# Shaping a minibinder against a Lactobacillus sugar transport protein

The starting design is an 88-residue minibinder that lays its first helix across the target, with its third helix supplying a second patch of contact. The target is the IIA component of a hyaluronate-oligosaccharide-specific phosphotransferase system from Lactobacillus. Every structure and binding effect described here comes from computation, and nothing has been measured.

Target sequence: MKYDVCIIGHGNFPSGIRSAVKLIAGTCDRITCFNLNEETTHEQFEKDIDQYLKAHDNVIFFADMIGGAPYQIVAKKILLQNDKNKCVVAGVSLNLVLDIYLKNMSDQLTTQNIDEVIMHVITESKSLMKEITCRKDLEKEC

Starting binder: DDDDDAGNDNGEDTPQNRQLSDALLAFIRWLRRVYISYFRAKGISAATRARLNQLFDRAIRRAQEYYFNQFARVYGRIVRYFRAHANE

Modelled complex:
Amino acid sequence: MKYDVCIIGHGNFPSGIRSAVKLIAGTCDRITCFNLNEETTHEQFEKDIDQYLKAHDNVIFFADMIGGAPYQIVAKKILLQNDKNKCVVAGVSLNLVLDIYLKNMSDQLTTQNIDEVIMHVITESKSLMKEITCRKDLEKEC
Amino acid sequence: DDDDDAGNDNGEDTPQNRQLSDALLAFIRWLRRVYISYFRAKGISAATRARLNQLFDRAIRRAQEYYFNQFARVYGRIVRYFRAHANE
Repeated sequence: MKYDVCIIGHGNFPSGIRSAVKLIAGTCDRITCFNLNEETTHEQFEKDIDQYLKAHDNVIFFADMIGGAPYQIVAKKILLQNDKNKCVVAGVSLNLVLDIYLKNMSDQLTTQNIDEVIMHVITESKSLMKEITCRKDLEKEC
Repeated sequence: DDDDDAGNDNGEDTPQNRQLSDALLAFIRWLRRVYISYFRAKGISAATRARLNQLFDRAIRRAQEYYFNQFARVYGRIVRYFRAHANE
């Protein structure tokens, strides 16, 4: 298991995703969550992130939204420190988090392959974002 | 008796059912890749992987036949089976 996993986001998005991972995979070991909510100021959230970054070397961060405050705080720190052992994946779905998490838990991630694996998982996860609707006429019958 | 295909025909071939079937097939085929990749990498036995693949084959068939309630039940069995065997 190469990486620690940290989920960040607004409200209970991080703990909610971790809870769903535990339900589907049977474990949520090495998943830390930081929820930005009414009980956690931005200042306290950033302080908690600083402590986490100091205590952990290889980390995959999952953020609920690109550009949101949790994302901004972590992305800025990683980039300004030129920290090559950490990365942030933003705009994540449960599918994306689960796929990368299980690859990590089964020792499939290395320093050499992680960026390619993340890119591939992002592509697959987009294909699973679909609408089902009765509003459009189907042009072709089978 | 969960597999009584001959006695359970509520799978009408409609554009709506095809739409849902396509979505469920995309999902379940993706989940098979994730779960089986994990089992292979962890060294889980071939017999255990084959049994999990049999459950996936059943779920795929249910989605193709538009038996969506049966699909949901088999999906639940797949998740439980994975959780039971992930640390062998």

In the binder's first helix, Gln19 and Leu20 meet target Ile132, Trp30 rests against target Asn95 and Leu128, and Val34, Tyr35 and Tyr38 gather around target Leu102. From the third helix, binder Phe82 and Arg83 reach the target stretch from Leu23 to Gly26.

All substitutions are in the binder. Each design is built from, and compared with, the best one so far, called the reference.

## The first helix and the patch around target Leu102

What happens when p.Ala6Gly, p.Ala26Leu and p.Tyr66Phe are made together? Ala26 only grazes target Leu128, and the other two sit in loops with no lasting target contact. The design ranks higher and becomes the reference. Leu26 lies against target Leu128 and Lys130, while binder Trp30 loses a hydrogen bond to target Asp99. The longer hydrophobic side chain plausibly covers surface that alanine cannot reach, though its share of the gain is not isolated.

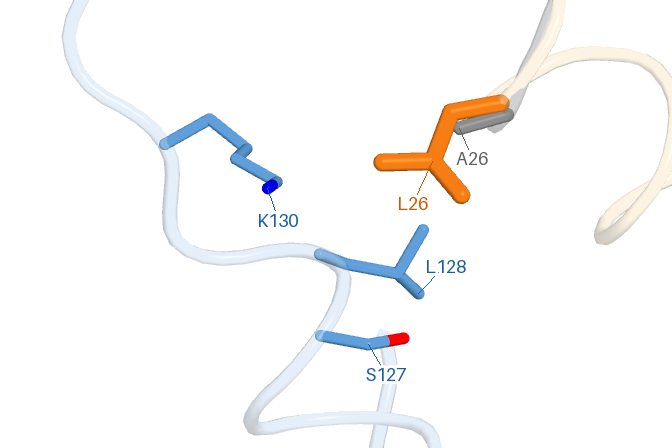
The site of p.Ala26Leu, with the old side chain in gray, the new one in orange, and target Ser127, Leu128 and Lys130 in blue. These views use one predicted model apiece and draw its polar contacts as dashes; the text follows the consensus of the predictions, so the two can differ.

Tyr38 covers target Leu102, Met105 and Ser106, so how does the larger ring of p.Tyr38Trp fare? Computed binding goes down. Tryptophan reaches the same residues, but binder Phe82 loses touch with target Leu102. The extra bulk may disturb the way the two binder helices share this patch.

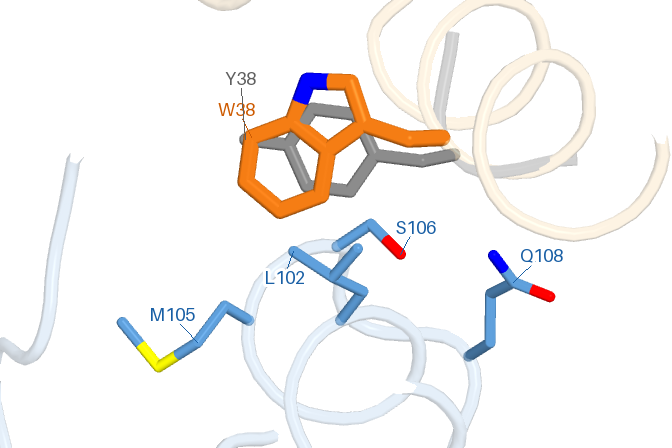
The substitution p.Tyr38Trp beside target Leu102, Met105, Ser106 and Gln108.

What if p.Tyr38Phe comes with p.Leu26Gln and p.Phe82Gln? Besides the Tyr38 patch, this involves Leu26, against target Leu128 and Lys130, and Phe82, against target Ala25 and Leu102. The design is far inferior by the score. Phe38 keeps tyrosine's contacts, and Gln26 keeps leucine's while adding hydrogen bonds to target Ser127 and Lys130. Gln82, however, only brushes target Ile24 and Ala25. Losing that aromatic cover is a likely cost, but any of the three could contribute.

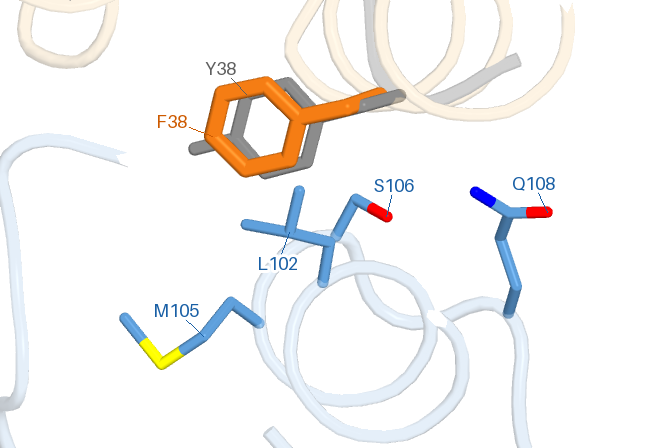
The substitution p.Tyr38Phe with target Leu102, Met105, Ser106 and Gln108.

## The third helix and positions away from the target

Arg83 hydrogen-bonds to the backbone of target Leu23 and leans on target Gly26. What does p.Arg83Val do? The ranking is essentially unchanged, and the reference stays. Valine still meets Gly26, but the hydrogen bond is gone and binder Val79 parts from target Ile24. Those contacts appear dispensable, perhaps because an exposed hydrogen bond gains little over one made with water.

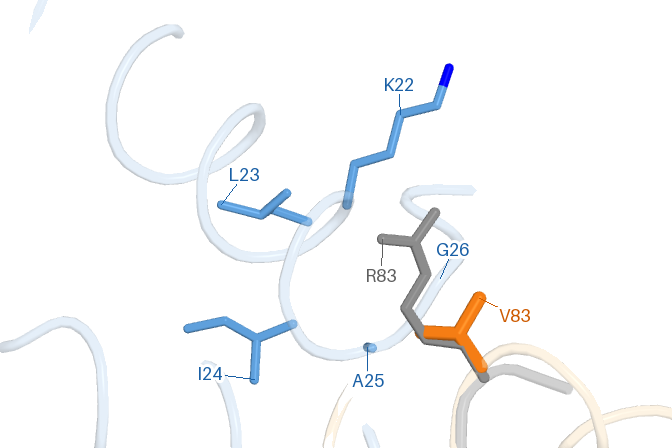
The substitution p.Arg83Val beside the target stretch from Lys22 to Gly26.

Ile36 belongs to the first helix but has no persistent target contact, so does p.Ile36Met register? Computed binding holds about level, and the substitution is not kept. Methionine also stays clear of the target, although neighboring binder Tyr35 now nestles against target Ile24. One hydrophobic side chain seems to serve as well as the other here.

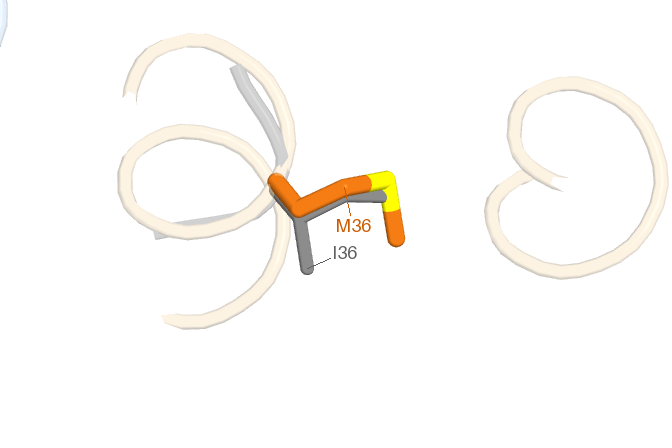
The site of p.Ile36Met, with no target residue near enough to draw.

And what of p.Phe68Pro, at a third-helix position that likewise makes no regular contact? This design is superior by the score and takes over as the reference. Proline does not engage the target either. Binder Tyr35 gains contact with target Ile24, but it does so with Met36 too, without benefit, so the contacts do not explain the result. Proline restricts the backbone and might influence how the helix begins.

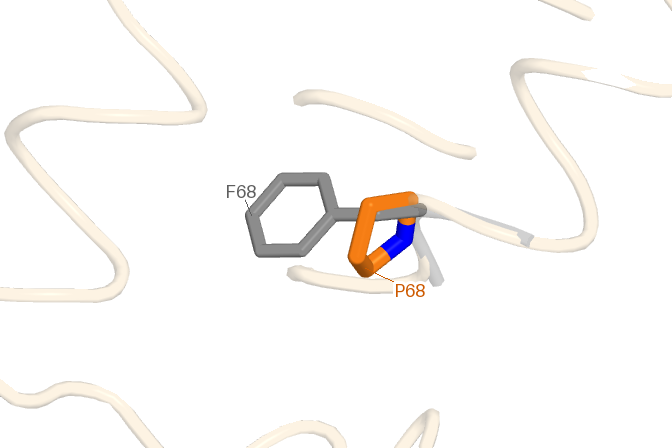
The site of p.Phe68Pro, with no target residue close enough to show.

How do p.Gln16Glu, p.Gln19Arg and p.Arg83Lys act together? Gln16 has no stable target partner. Gln19 touches target Ile132 and Thr133 and hydrogen-bonds to the latter's backbone, while Arg83 meets target Leu23 and Gly26. The design ranks far lower. Both backbone hydrogen bonds survive, Lys83 adds target Ala25, and binder Trp30 adds target Leu98. Glu16 remains unengaged, and Arg19 loses only the close fit against Thr133. These shifts hardly account for the drop, though the new charges at 16 and 19 might matter.

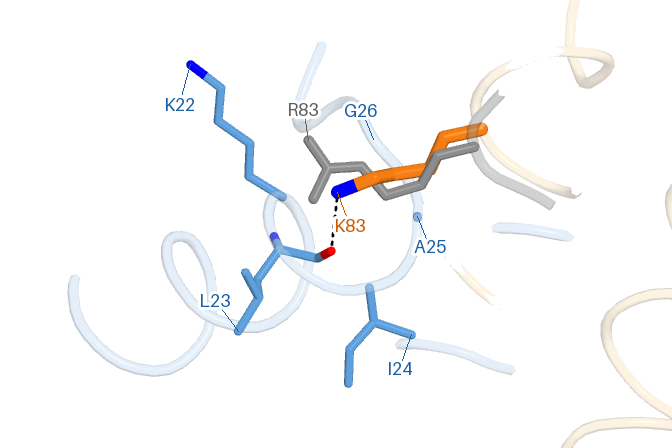
The substitution p.Arg83Lys with target Lys22, Leu23, Ile24, Ala25 and Gly26.

## Around target Ile24 and Gln108

Tyr35 spans target Ile24 and Leu102 and hydrogen-bonds to the Ile24 backbone. Ser37 hydrogen-bonds to target Gln108, and Lys42 rests on target Ser106. What follows from p.Tyr35Leu, p.Ser37Thr and p.Lys42His? The combination is computed to be strongly unfavorable. All three new side chains merely skim the target, and the hydrogen bonds from 35 and 37 vanish, although binder Arg83 picks up target Ile24. Leucine lacks tyrosine's reach and hydroxyl, which probably contributes, but the losses cannot be separated.

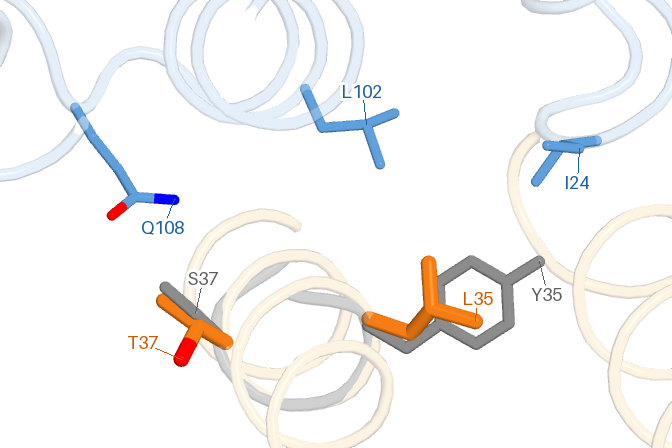
The substitutions p.Tyr35Leu and p.Ser37Thr near target Ile24, Leu102 and Gln108.

What about p.Tyr35Val alongside p.Pro15Ile and p.Val34Met? In this reference, Pro15 touches target Asp137, and Val34 sits against target Asp99 and Leu102, next to Tyr35. Computed binding falls steeply. Ile15 meets target Leu138, Met34 extends to target Leu98, and binder Arg83 again reaches target Ile24, but Val35 makes no lasting contact. The missing tyrosine, shared with the previous design, is a reasonable suspect.

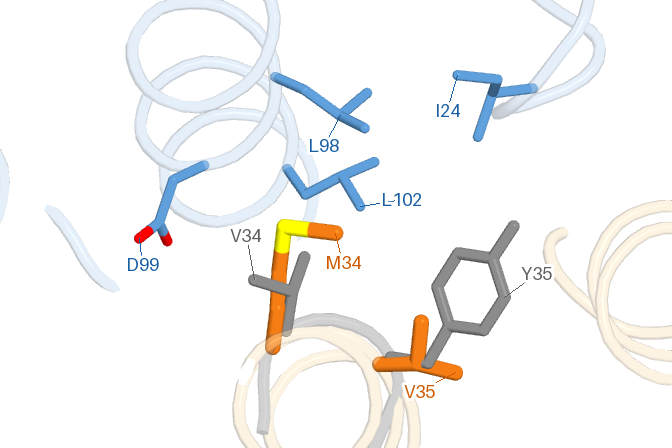
The substitutions p.Val34Met and p.Tyr35Val with target Ile24, Leu98, Asp99 and Leu102.

## The rim of the interface

None of Phe27, Ile36 and Ala86 is in consistent contact with the target. What comes of p.Phe27Gln, p.Ile36Leu and p.Ala86Arg? Computed binding goes up, and all three pass into the new reference. Gln27 hydrogen-bonds to target Asn95. Arg86, in the loop after the third helix, hydrogen-bonds to the backbone of target Gly26 and lies along target Thr27. Leu36 stays off the target, and binder Trp30 gains target Leu98. Long polar side chains seem suited to the amide and backbone groups on this rim, though no single substitution can be credited.

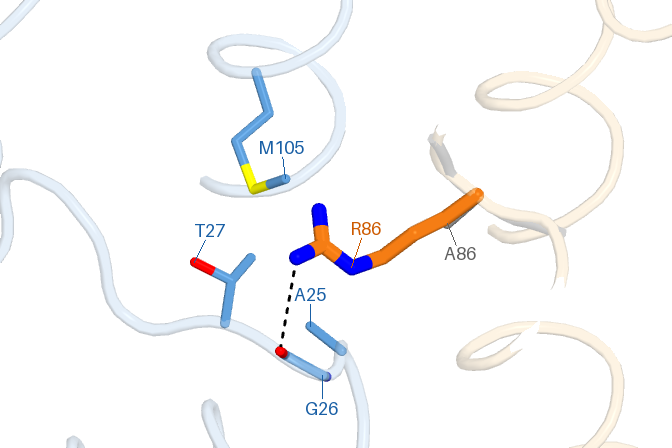
The substitution p.Ala86Arg near target Ala25, Gly26, Thr27 and Met105.

Pro15 now rests against target Leu138, so what is the effect of p.Pro15Leu? The design ranks about level with the reference, which stands. Leucine makes only glancing contact with target Asp137, suggesting that the fit at this end of the helix contributes little.

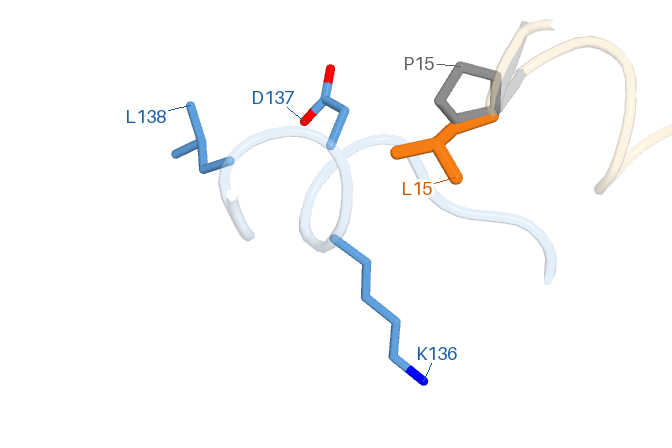
The substitution p.Pro15Leu beside target Lys136, Asp137 and Leu138.

How does the binder respond to p.Ser37Asn, p.Phe82Leu and p.Arg86Val? Ser37 hydrogen-bonds to target Gln108, Phe82 covers target Ala25 and Leu102, and Arg86 engages target Gly26 and Thr27. The result is far inferior by the score. The binder cannot be placed reliably on the target, so the new contacts are unknown. Valine's side chain cannot hydrogen-bond and leucine is smaller than phenylalanine, but blaming either would be guesswork.

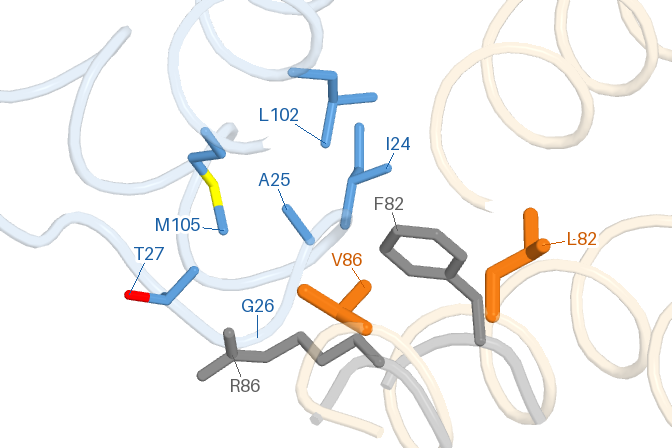
The substitutions p.Arg86Val and p.Phe82Leu, drawn with target Ile24 to Thr27, Leu102 and Met105.

The small Ala41 sits against target Gln108. What does p.Ala41Phe bring? It is computed to be unfavorable. The ring finds no partner beyond Gln108, and binder Arg86 loses its hydrogen bond to target Gly26. Bulk against this polar edge may nudge the binder out of position.

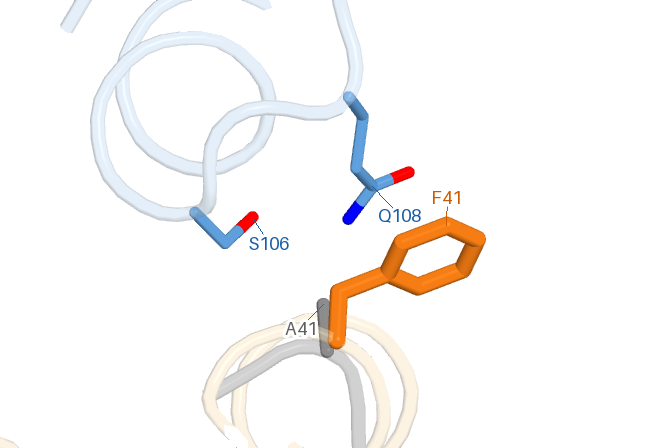
The substitution p.Ala41Phe next to target Ser106 and Gln108.

## The middle of the first helix

What happens when p.Tyr38Asn puts a small amide where the ring covers target Leu102, Met105 and Ser106? The design ranks much lower. Asparagine hydrogen-bonds to the Leu102 backbone but gives up the close fit against all three residues. Since this is the only substitution, the likely lesson is that a hydrogen bond cannot replace broad cover of this largely hydrophobic patch.

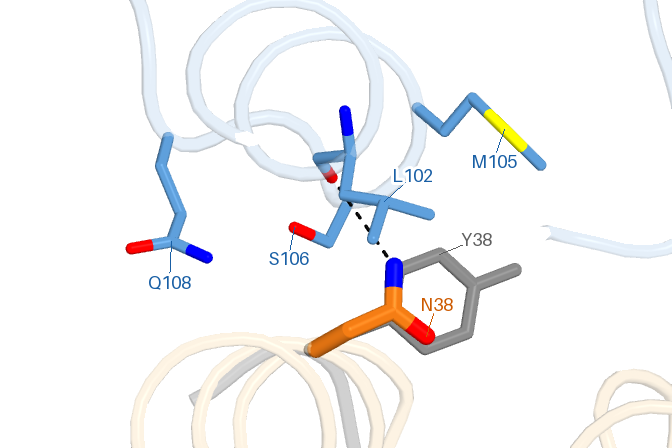
The substitution p.Tyr38Asn with target Leu102, Met105, Ser106 and Gln108.

How do p.Tyr35Met and p.Tyr38Leu fare, together with p.Asp13Gly? Tyr35 bridges target Ile24 and Leu102, Tyr38 covers the patch just described, and Asp13 lies in a loop without a regular partner. Computed binding drops sharply. Met35 scarcely reaches Ile24, Leu38 keeps Leu102 and Ser106 but not target Met105, and Gly13 remains unengaged. Binder Arg83 gains target Ile24 and Ala25, while binder Trp30 loses target Leu98 and binder Arg86 loses its hydrogen bond. Hydrophobicity without the tyrosines' shape seems insufficient, though the effects are entangled.

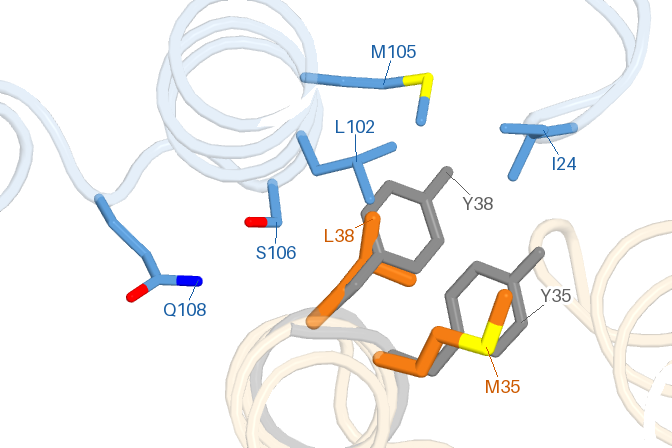
The substitutions p.Tyr38Leu and p.Tyr35Met among target Ile24, Leu102, Met105, Ser106 and Gln108.

Trp30 contacts target Asn95, Leu98, Glu124 and Leu128. Arg33 forms salt bridges with target Asp99 and Glu124, close to the like charge of target Lys103, and Lys42 meets target Ser106. What do p.Trp30Tyr, p.Arg33Ile and p.Lys42Arg do? The set is computed to be highly unfavorable. Tyr30 hydrogen-bonds to Asp99 and keeps Asn95 and Leu128, but loses Leu98 and Glu124. Ile33 leaves the interface, Arg42 keeps Ser106, and binder Arg86 again loses its hydrogen bond. The lost salt bridges and smaller ring are both plausible causes.

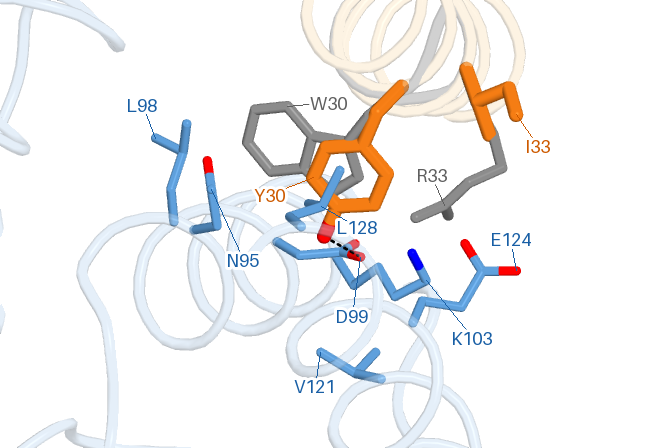
The substitutions p.Trp30Tyr and p.Arg33Ile with target residues including Asn95, Leu98, Asp99, Glu124 and Leu128.

## What the predictions favor at this interface

The best design carries p.Ala6Gly, p.Ala26Leu, p.Phe27Gln, p.Ile36Leu, p.Tyr66Phe, p.Phe68Pro and p.Ala86Arg. It ranks far higher than the starting design, and its interface is predicted with confidence.

Final binder: DDDDDGGNDNGEDTPQNRQLSDALLLQIRWLRRVYLSYFRAKGISAATRARLNQLFDRAIRRAQEFYPNQFARVYGRIVRYFRAHRNE

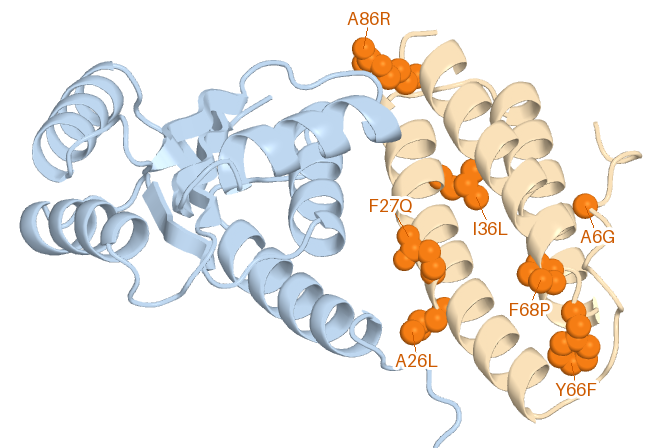
The whole final complex, with the target in pale blue, the binder in pale orange, and side chains that differ from the start as orange spheres.

The predictions favor an aromatic center around target Leu102. The clearest case is binder Tyr38, where both tryptophan and asparagine rank lower on their own. Binder Tyr35 offers target Ile24 both a ring and a hydroxyl, Phe82 covers target Ala25 and Leu102, and Trp30 reaches target Leu98 and Leu128. Positively charged binder Arg33 faces target Asp99 and Glu124, and the small hydroxyl of Ser37 meets target Gln108. Every design that replaces one of these five ranks far lower, though always with other substitutions present.

Around that center, the favored binder has a hydrophobic side chain at 26, an amide at 27 and an arginine at 86, each introduced as part of a group. Proline at 68 helps computed binding for reasons the contacts leave open, and positions 15, 36 and 83 tolerate some change. The predictions argue against a bulky ring at 41, against shrinking the central aromatics, and against trading hydrophobic cover for a hydrogen bond.